# Shaping a minibinder for an anti-sigma factor antagonist

The target is an anti-sigma factor antagonist from Fusobacteriota.

Target sequence: MLEKEIVNNRVIVSIDMDFTIQEARELKREMKIWEAEDIINVVLDMSRVKYIDSSAIGVLVTLLKYTKKQNGSLKLYSVGDDVMRILKLVNLVSFFDITDKLE

Starting binder: SIIEIVAKKLFKMVLKFVDEVDEDSDEEEIERKERELERKIDEYMEKVIKGVNDEEIKEKLREIFRFNKGLIRYFAELFLN

Predicted starting complex, target first:
């Protein structure tokens, strides 16, 4: 179960230590709810994430397309070194909005 | 670098696949496009690896190829379900 906090049209979702197919499926289900509730700005709190795989990246791409279609945003908050290494290897650091500050 | 060039090209190919396989594509079209893309990626990998002598760079390239093939399978399964 992903922890989440909704304020207005923004959701902050806290991801567990492993961001894999199970978490990707939960996020996919949440997207349908967010669309119905006009939530267009998504923040993923990655501070606890130590591992991601291709399923995780797949759902992140899906989320980015969703938020852009809705004229909103996707932000990856507090990405640690292990995840950053993977993003650098596959050259996706600049593809996502990665930040240590939320405003 | 060759790693950045390859990673960028592979991900662009994946995104093109995602854009071409829309919500109206049938199962045969999705599977055909998935197979065609995997074949193109395998051919690209052979060309790239053949031209590289550094084993550490080769292994990073293989990791990038595996990762993007995983992405293709993820999106293909998503569209079929």
């Amino acid at each position: 179960m992903l922890e989440k906090e909704i304020v207005n049209n923004r959701v902050i979702v806290s991801i567990d230590m492993d961001f894999t197919i199970q978490e990707a499926r939960e996020l996919k289900r949440e997207m349908k709810i967010w669309e119905a509730e006009d939530i267009i700005n998504v923040v993923l709190d990655m501070s606890r994430v130590k591992y991601i795989d291709s399923s995780a990246i797949g759902v992140l791409v899906t989320l980015l397309k969703y938020t852009k279609k809705q004229n909103g945003s996707l932000k990856l908050y507090s990405v640690g070194d292990d995840v950053m290494r993977i993003l650098k290897l596959v050259n996706l650091v600049s593809f996502f909005d990665i930040t240590d500050k939320l405003e | 670098s060759i790693i950045e060039i390859v990673a960028k090209k592979l991900f662009k190919m994946v995104l093109k696949f995602v854009d071409e396989v829309d919500e109206d594509s049938d199962e045969e079209e999705i599977e055909r496009k998935e197979r065609e893309l995997e074949r193109k990626i395998d051919e690209y990998m052979e060309k790239v690896i053949k031209g590289v002598n550094d084993e550490e760079i080769k292994e990073k390239l293989r990791e990038i190829f595996r990762f993007n093939k995983g992405l293709i399978r993820y999106f293909a399964e998503l569209f079929l379900n």

All structures here are computed rather than measured, as is every verdict on whether a substitution strengthens, weakens or maintains binding.

## 1. What does K8H do in the binder's first helix?

Result: K8H is predicted to be deleterious, so the starting binder remains the template, the best design so far. Binder K8 rests against target N91, whereas H8 meets target F95 instead. The long, flexible lysine may suit this position better than a short ring.

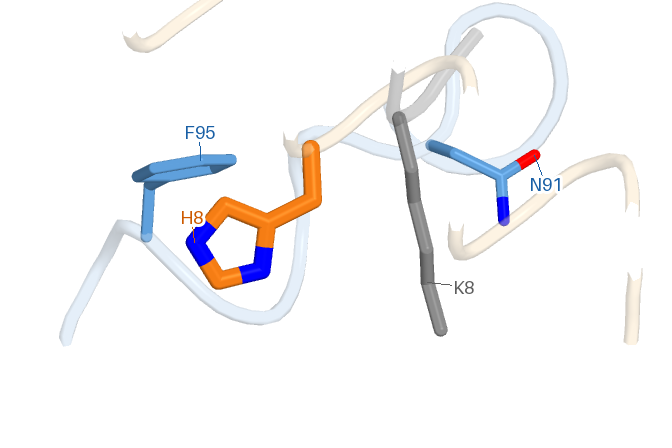
K8H is shown near target N91 and F95, with the old side chain in gray, the new one in orange and target residues in blue. Dashes in these pictures mark polar contacts in a single prediction; some don't hold up in repeat predictions, and the text doesn't count them.

## 2. How does F11K/K60H/F67Q/L71F compare with the template?

Result: Computed binding goes down sharply, and the design is dropped. In the template, binder F11 sits against target V61, L92 and F95, and K60 meets target L89. Binder F67 spans target D53, S54, I57, I86 and V90, with L71 sharing S54 and I57.

The new design has no reliable bound structure. Putting charged and polar groups against largely hydrophobic patches is a plausible cause, but the substitutions cannot be judged separately.

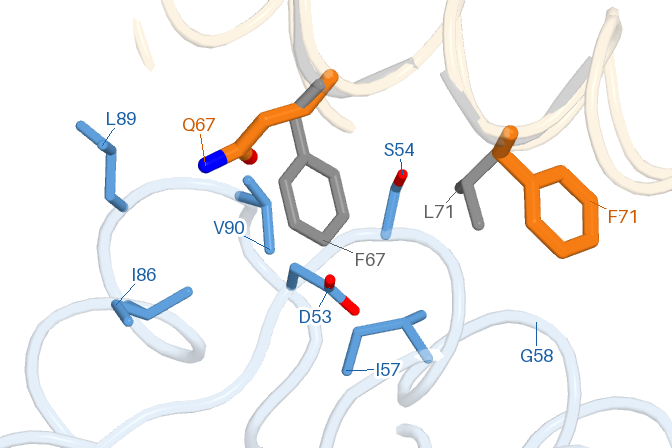
F67Q and L71F are overlaid on the template's pose near target S54, I57, I86 and V90.

## 3. What happens with F11G alone?

Result: This design comes out behind in the prediction, and F11 stays. Glycine removes the whole ring that lies against target V61, L92 and F95, and the binder's placement becomes uncertain. Lost hydrophobic burial is a likely reason, and glycine's flexibility may also loosen helix 1.

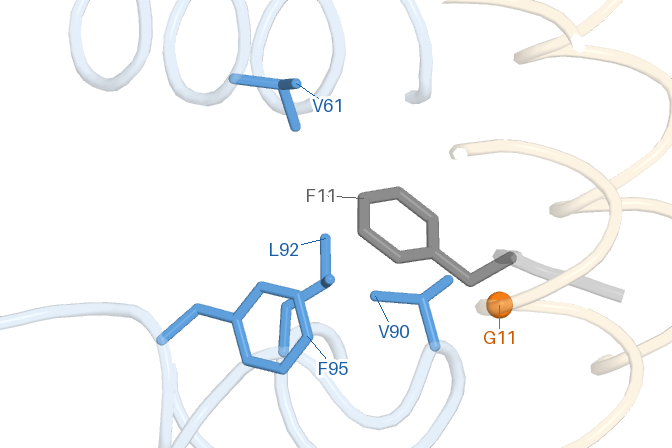
F11G appears beside target V61, V90, L92 and F95.

## 4. What is the effect of D19E/I64Y?

Result: The pair is predicted to be strongly deleterious and is not kept. Binder D19, in helix 1, forms a salt bridge with target K65, while I64, in helix 3, touches target L89. Glutamate keeps the charge but extends its reach, and tyrosine adds considerable bulk. Either could disturb the fit, and there is no dependable model of the new complex to tell them apart.

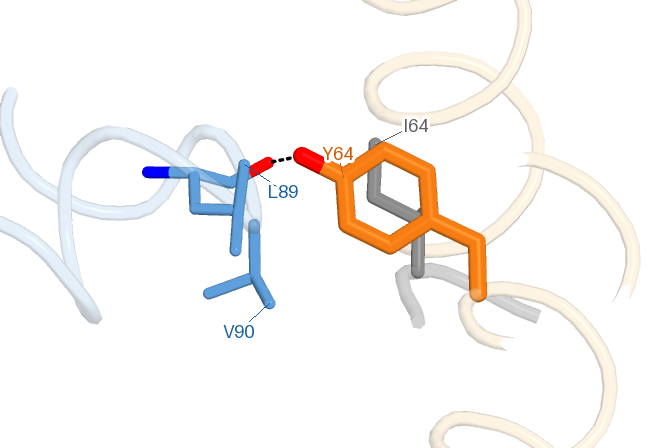
I64Y is drawn with target L89 and V90.

## 5. Does Y74F in helix 3 make a difference?

Result: Computed binding goes up, and Y74F enters the template. Binder Y74 lies across target S55, G58 and V59. F74 keeps those neighbors and also reaches target I21.

The side chains differ only by tyrosine's hydroxyl. A hydroxyl is costly to bury without a hydrogen-bond partner, so the plain ring probably settles more easily on this mostly nonpolar helical surface.

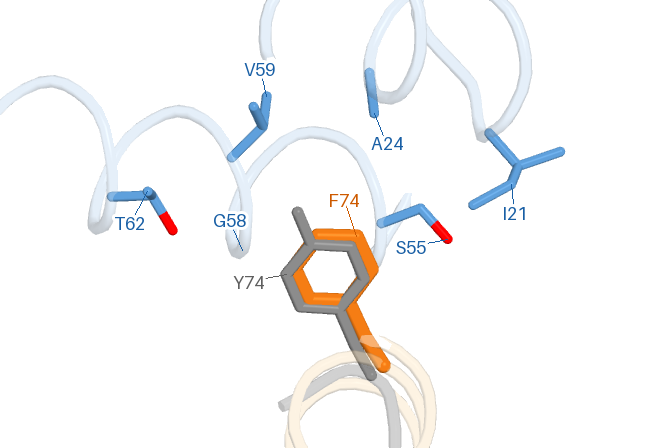
Y74F is shown among target I21, S55, G58 and V59.

## 6. How does the binder respond to F67L?

Result: F67L comes out behind in the prediction, so the template keeps F67. That ring, in helix 3, covers target D53, S54, I57 and V90, but leucine retains only V90. Elsewhere, binder A7 loses touch with target V90, and binder L71 with target S54. Hydrophobicity alone seems insufficient here: the breadth of the ring may help seat neighboring parts of the interface.

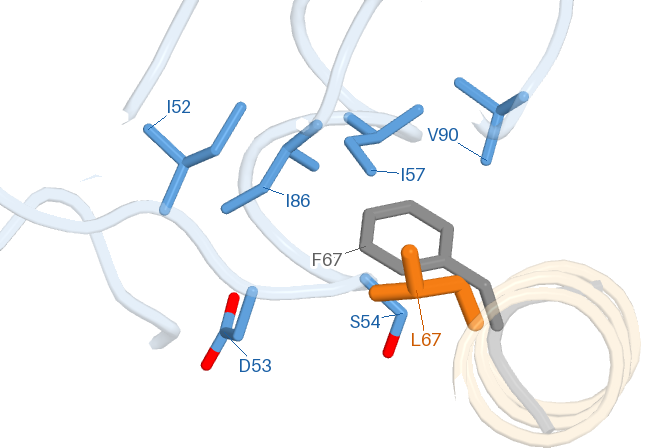
F67L is pictured with target D53, S54, I57 and V90.

## 7. Where does F11M/F67D/L71Y/F74V land?

Result: It falls far behind in the prediction and is set aside. The binder gives up the rings facing target F95 (F11), I57 and V90 (F67), and G58 and V59 (F74), while L71, next to target S54 and I57, becomes bulkier. No convincing bound arrangement emerges. Reduced aromatic packing and a charge near hydrophobic residues could both contribute.

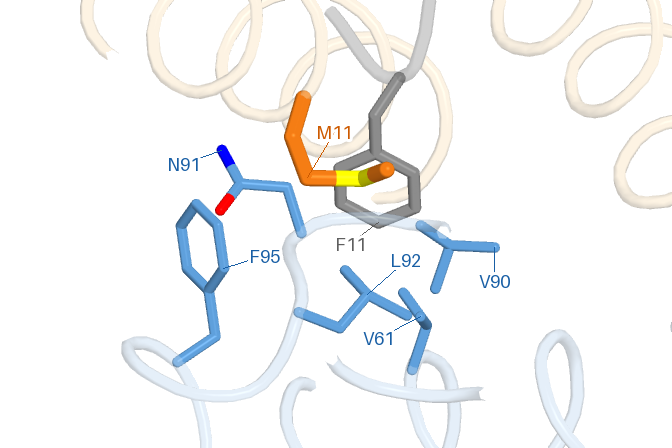
F11M is displayed alongside target V61, L92 and F95.

## 8. What comes of A7G/F11L/F75W/L78P?

Result: Computed binding goes down, leaving the template unchanged. In helix 1, binder A7 contacts target V90, but G7 only grazes N91. L11 keeps target L92 and F95 while trading V61 for N91. In helix 3, F75 lies against target G58 and V61, whereas W75 hydrogen-bonds to the G58 backbone and meets V61 and T62. P78 loses leucine's contact with target K28.

Other positions shift too. Binder F74 gains target A24, F79 gains target R25, and the L80 backbone hydrogen-bonds to target K28, while binder K8 and L71 lose target N91 and S54, respectively. The new contacts apparently do not repay the losses, and both glycine and proline tend to destabilize helices.

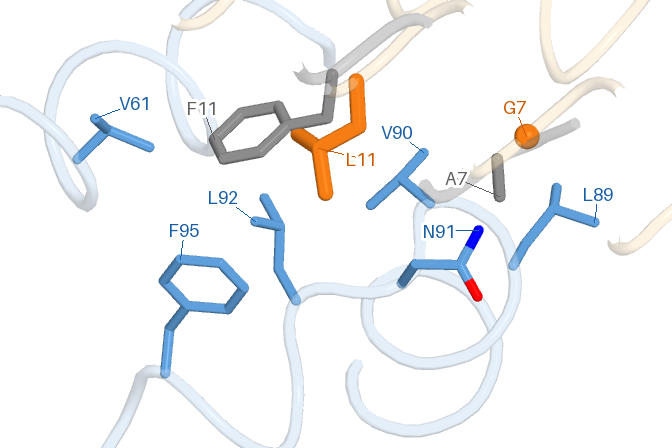
F11L and A7G are shown with target V61, V90, N91, L92 and F95.

## 9. How does E4H/L71G fare?

Result: The prediction shows a large drop in binding, and neither substitution is retained. Binder E4 only brushes target N91, whereas L71 sits against target S54 and I57. The new contacts cannot be assigned with confidence. L71G is the likelier culprit, since it removes a packing side chain and makes helix 3 more flexible, but it is not tested alone.

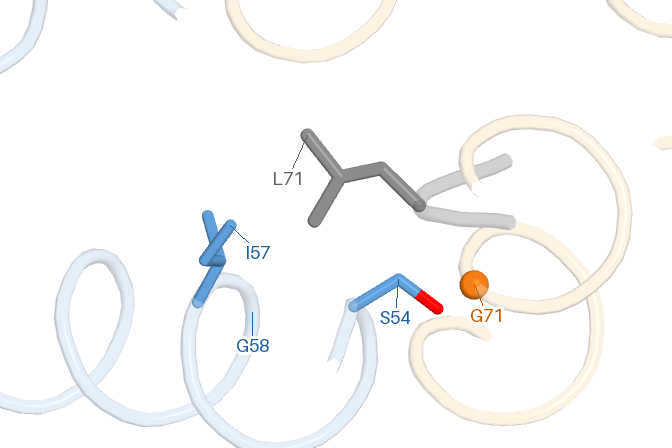
L71G is seen next to target S54, I57 and G58.

## 10. What does E77D/L78Q do near the end of helix 3?

Result: The pair is predicted to be beneficial, and both join Y74F in the template. Binder position 77 makes no lasting target contact as either glutamate or aspartate. Q78 preserves leucine's contact with target K28 and adds a hydrogen bond to target T62.

Glutamine offers a short carbon stem for packing and an amide tip for polar partners. That makes it an appealing explanation, although a contribution from D77 cannot be excluded.

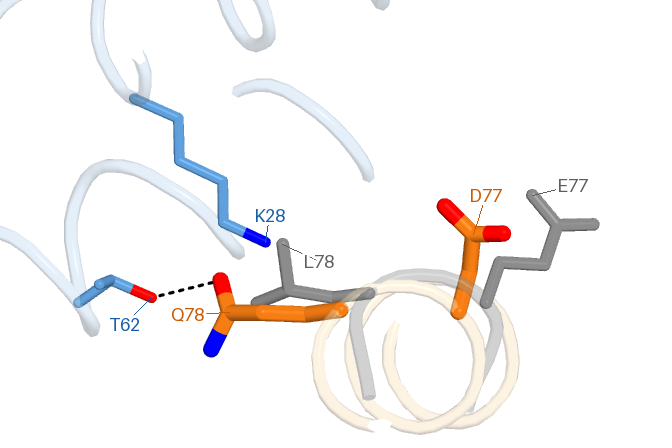
L78Q and E77D are drawn with target K28 and T62.

## 11. What follows from E4H/A7M/F11M/E63A?

Result: This combination is predicted to be highly deleterious, and the template stands. Binder E4, A7 and E63 border target N91, V90 and L89, respectively, with F11 against target V61, L92 and F95. The altered binder cannot be placed reliably. Methionine might crowd the space that A7 occupies, or fail to reproduce the flat face of F11, while A63 offers less surface to target L89.

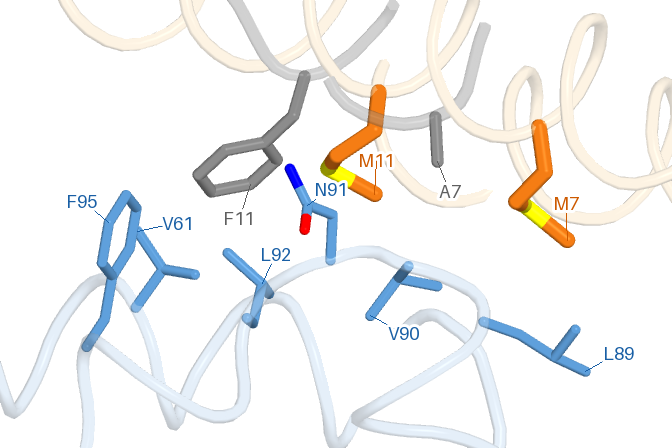
F11M and A7M appear near target V61, V90, L92 and F95.

## 12. How does I3K/A7Y/E63S/I64V measure up?

Result: Computed binding falls steeply, so the design is discarded. Binder E63 and I64 normally lean on target L89, which I3 also skims, and A7 sits against target V90. Shortening positions 63 and 64 may uncover L89, while tyrosine may be too large for position 7. With no trustworthy bound structure, both ideas remain tentative.

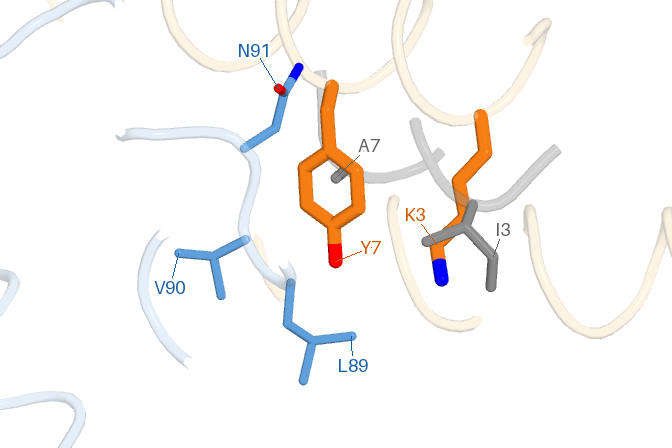
A7Y and I3K are pictured beside target L89, V90 and N91.

## 13. What is the outcome of A7G/K8R/E63K/F67W?

Result: The design comes out far behind in the prediction and is not carried forward. In the template, binder A7, K8 and E63 touch target V90, N91 and L89, and F67 fits between the target helices bearing I57 and V90. How the new binder would sit is unclear. Tryptophan could overfill that space, but the charge reversal at 63 and the helix 1 substitutions are also candidates.

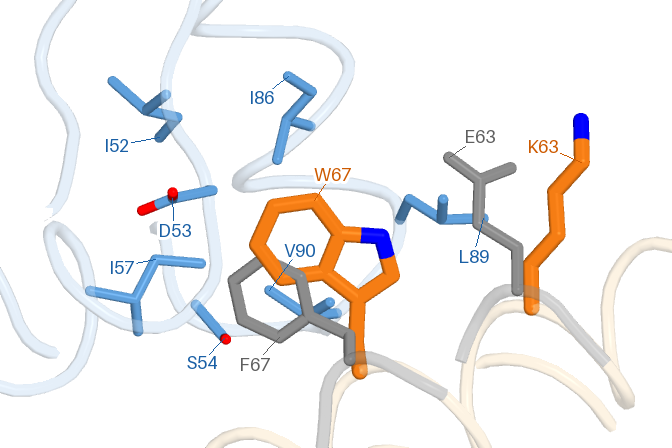
F67W and E63K are shown among target S54, I57, I86, L89 and V90.

## 14. What happens with E4P/E31R/F65H/N68F?

Result: This design comes out ahead in the prediction and becomes the template, with all four substitutions. Binder N68 has no persistent target partner, but F68 rests on target V90, while neighboring F67 loses target I86. P4 grazes target N91 just as E4 does. Binder positions 31, in helix 2, and 65, in helix 3, make no stable target contact before or after.

Extra hydrophobic cover for target V90 is the most visible explanation, though the other substitutions could act through the binder's fold or charge.

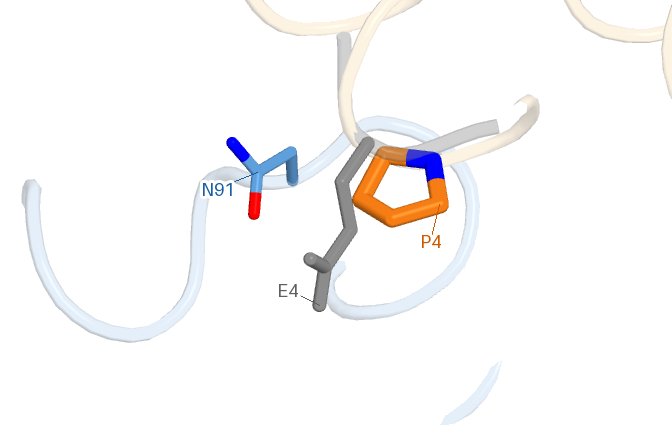
E4P is displayed next to target N91.

## 15. How does D19R/F67Y/L71R/F75L perform?

Result: Predicted binding drops substantially, and the template is retained. Binder D19 pairs with target K65, so arginine replaces an attraction with a possible repulsion. F67Y and L71R bring polar groups to positions facing target S54 and I57, and F75L removes the ring over target G58 and V61. Any of these could matter, and the complex is too uncertain to distinguish them.

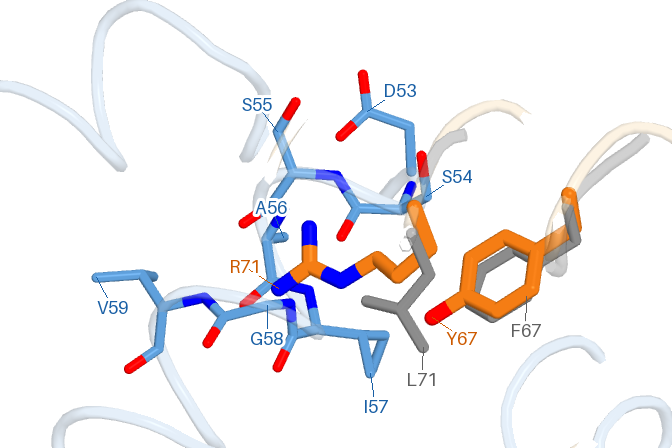
F67Y and L71R are superimposed on the template's pose near target D53, S54, I57 and G58.

## 16. What does F67L/F74A change?

Result: The pair is predicted to be deleterious and is not adopted. Binder F67 contacts target S54, I57 and V90. L67 keeps V90 and makes a backbone hydrogen bond with S54, but loses I57. Where F74 covers target S55, G58 and V59, A74 merely skims S54 and S55. Binder L71 again loses target S54. As in design 6, smaller side chains seem to leave this target helix poorly covered.

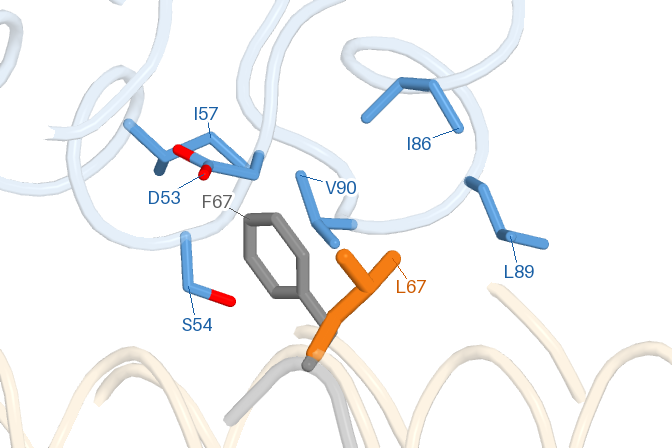
F67L is drawn with target S54, I57 and V90.

## What this target wants from a binder

The best overall is design 14, which carries E4P/E31R/F65H/N68F/Y74F/E77D/L78Q. It comes out far ahead of the starting binder in the prediction, with a confidently modelled interface.

Final binder: SIIPIVAKKLFKMVLKFVDEVDEDSDEEEIRRKERELERKIDEYMEKVIKGVNDEEIKEKLREIHRFFKGLIRFFADQFLN

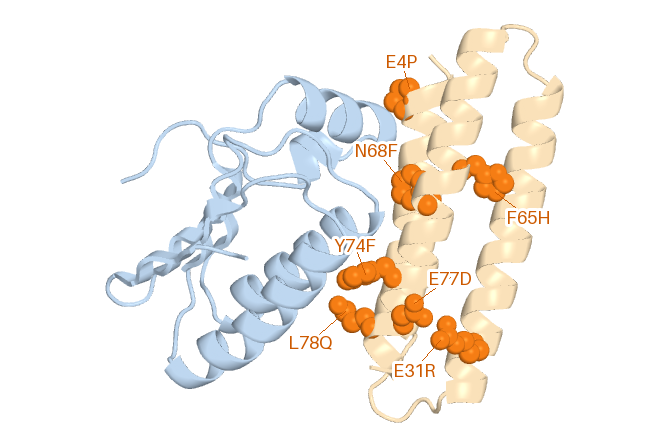
The whole final complex shows the target in pale blue and the binder in pale orange, with side chains that differ from the start as orange spheres.

The predictions favor a broad hydrophobic face built from binder helices 1 and 3. F11 covers target V61, L92 and F95, and F67 bridges target S54, I57 and V90. Binder L71, F74 and F75 follow the target helix from S54 to V61. Single substitutions give the clearest evidence: phenylalanine is preferred over glycine at 11, leucine at 67 and tyrosine at 74, and lysine over histidine at 8.

Around target L89 and V90, the favored design has a small alanine at binder position 7, a ring at 68, and packing from K60, E63 and I64. Polar partners complete the modelled interface: binder D19 and E63 form salt bridges with target K65 and R85, respectively, and Q78 hydrogen-bonds to target K28 and T62. These preferences are less certain, because those positions change only in combination.

The predictions argue against shrinking the central hydrophobic side chains or replacing them with charged ones. More tentatively, they discourage bulk at position 7, positive charge at 19 or 63, and glycine within the contacting helices. They favor keeping the aromatic center intact, extending it over nearby nonpolar surface, and matching the polar residues at its edge.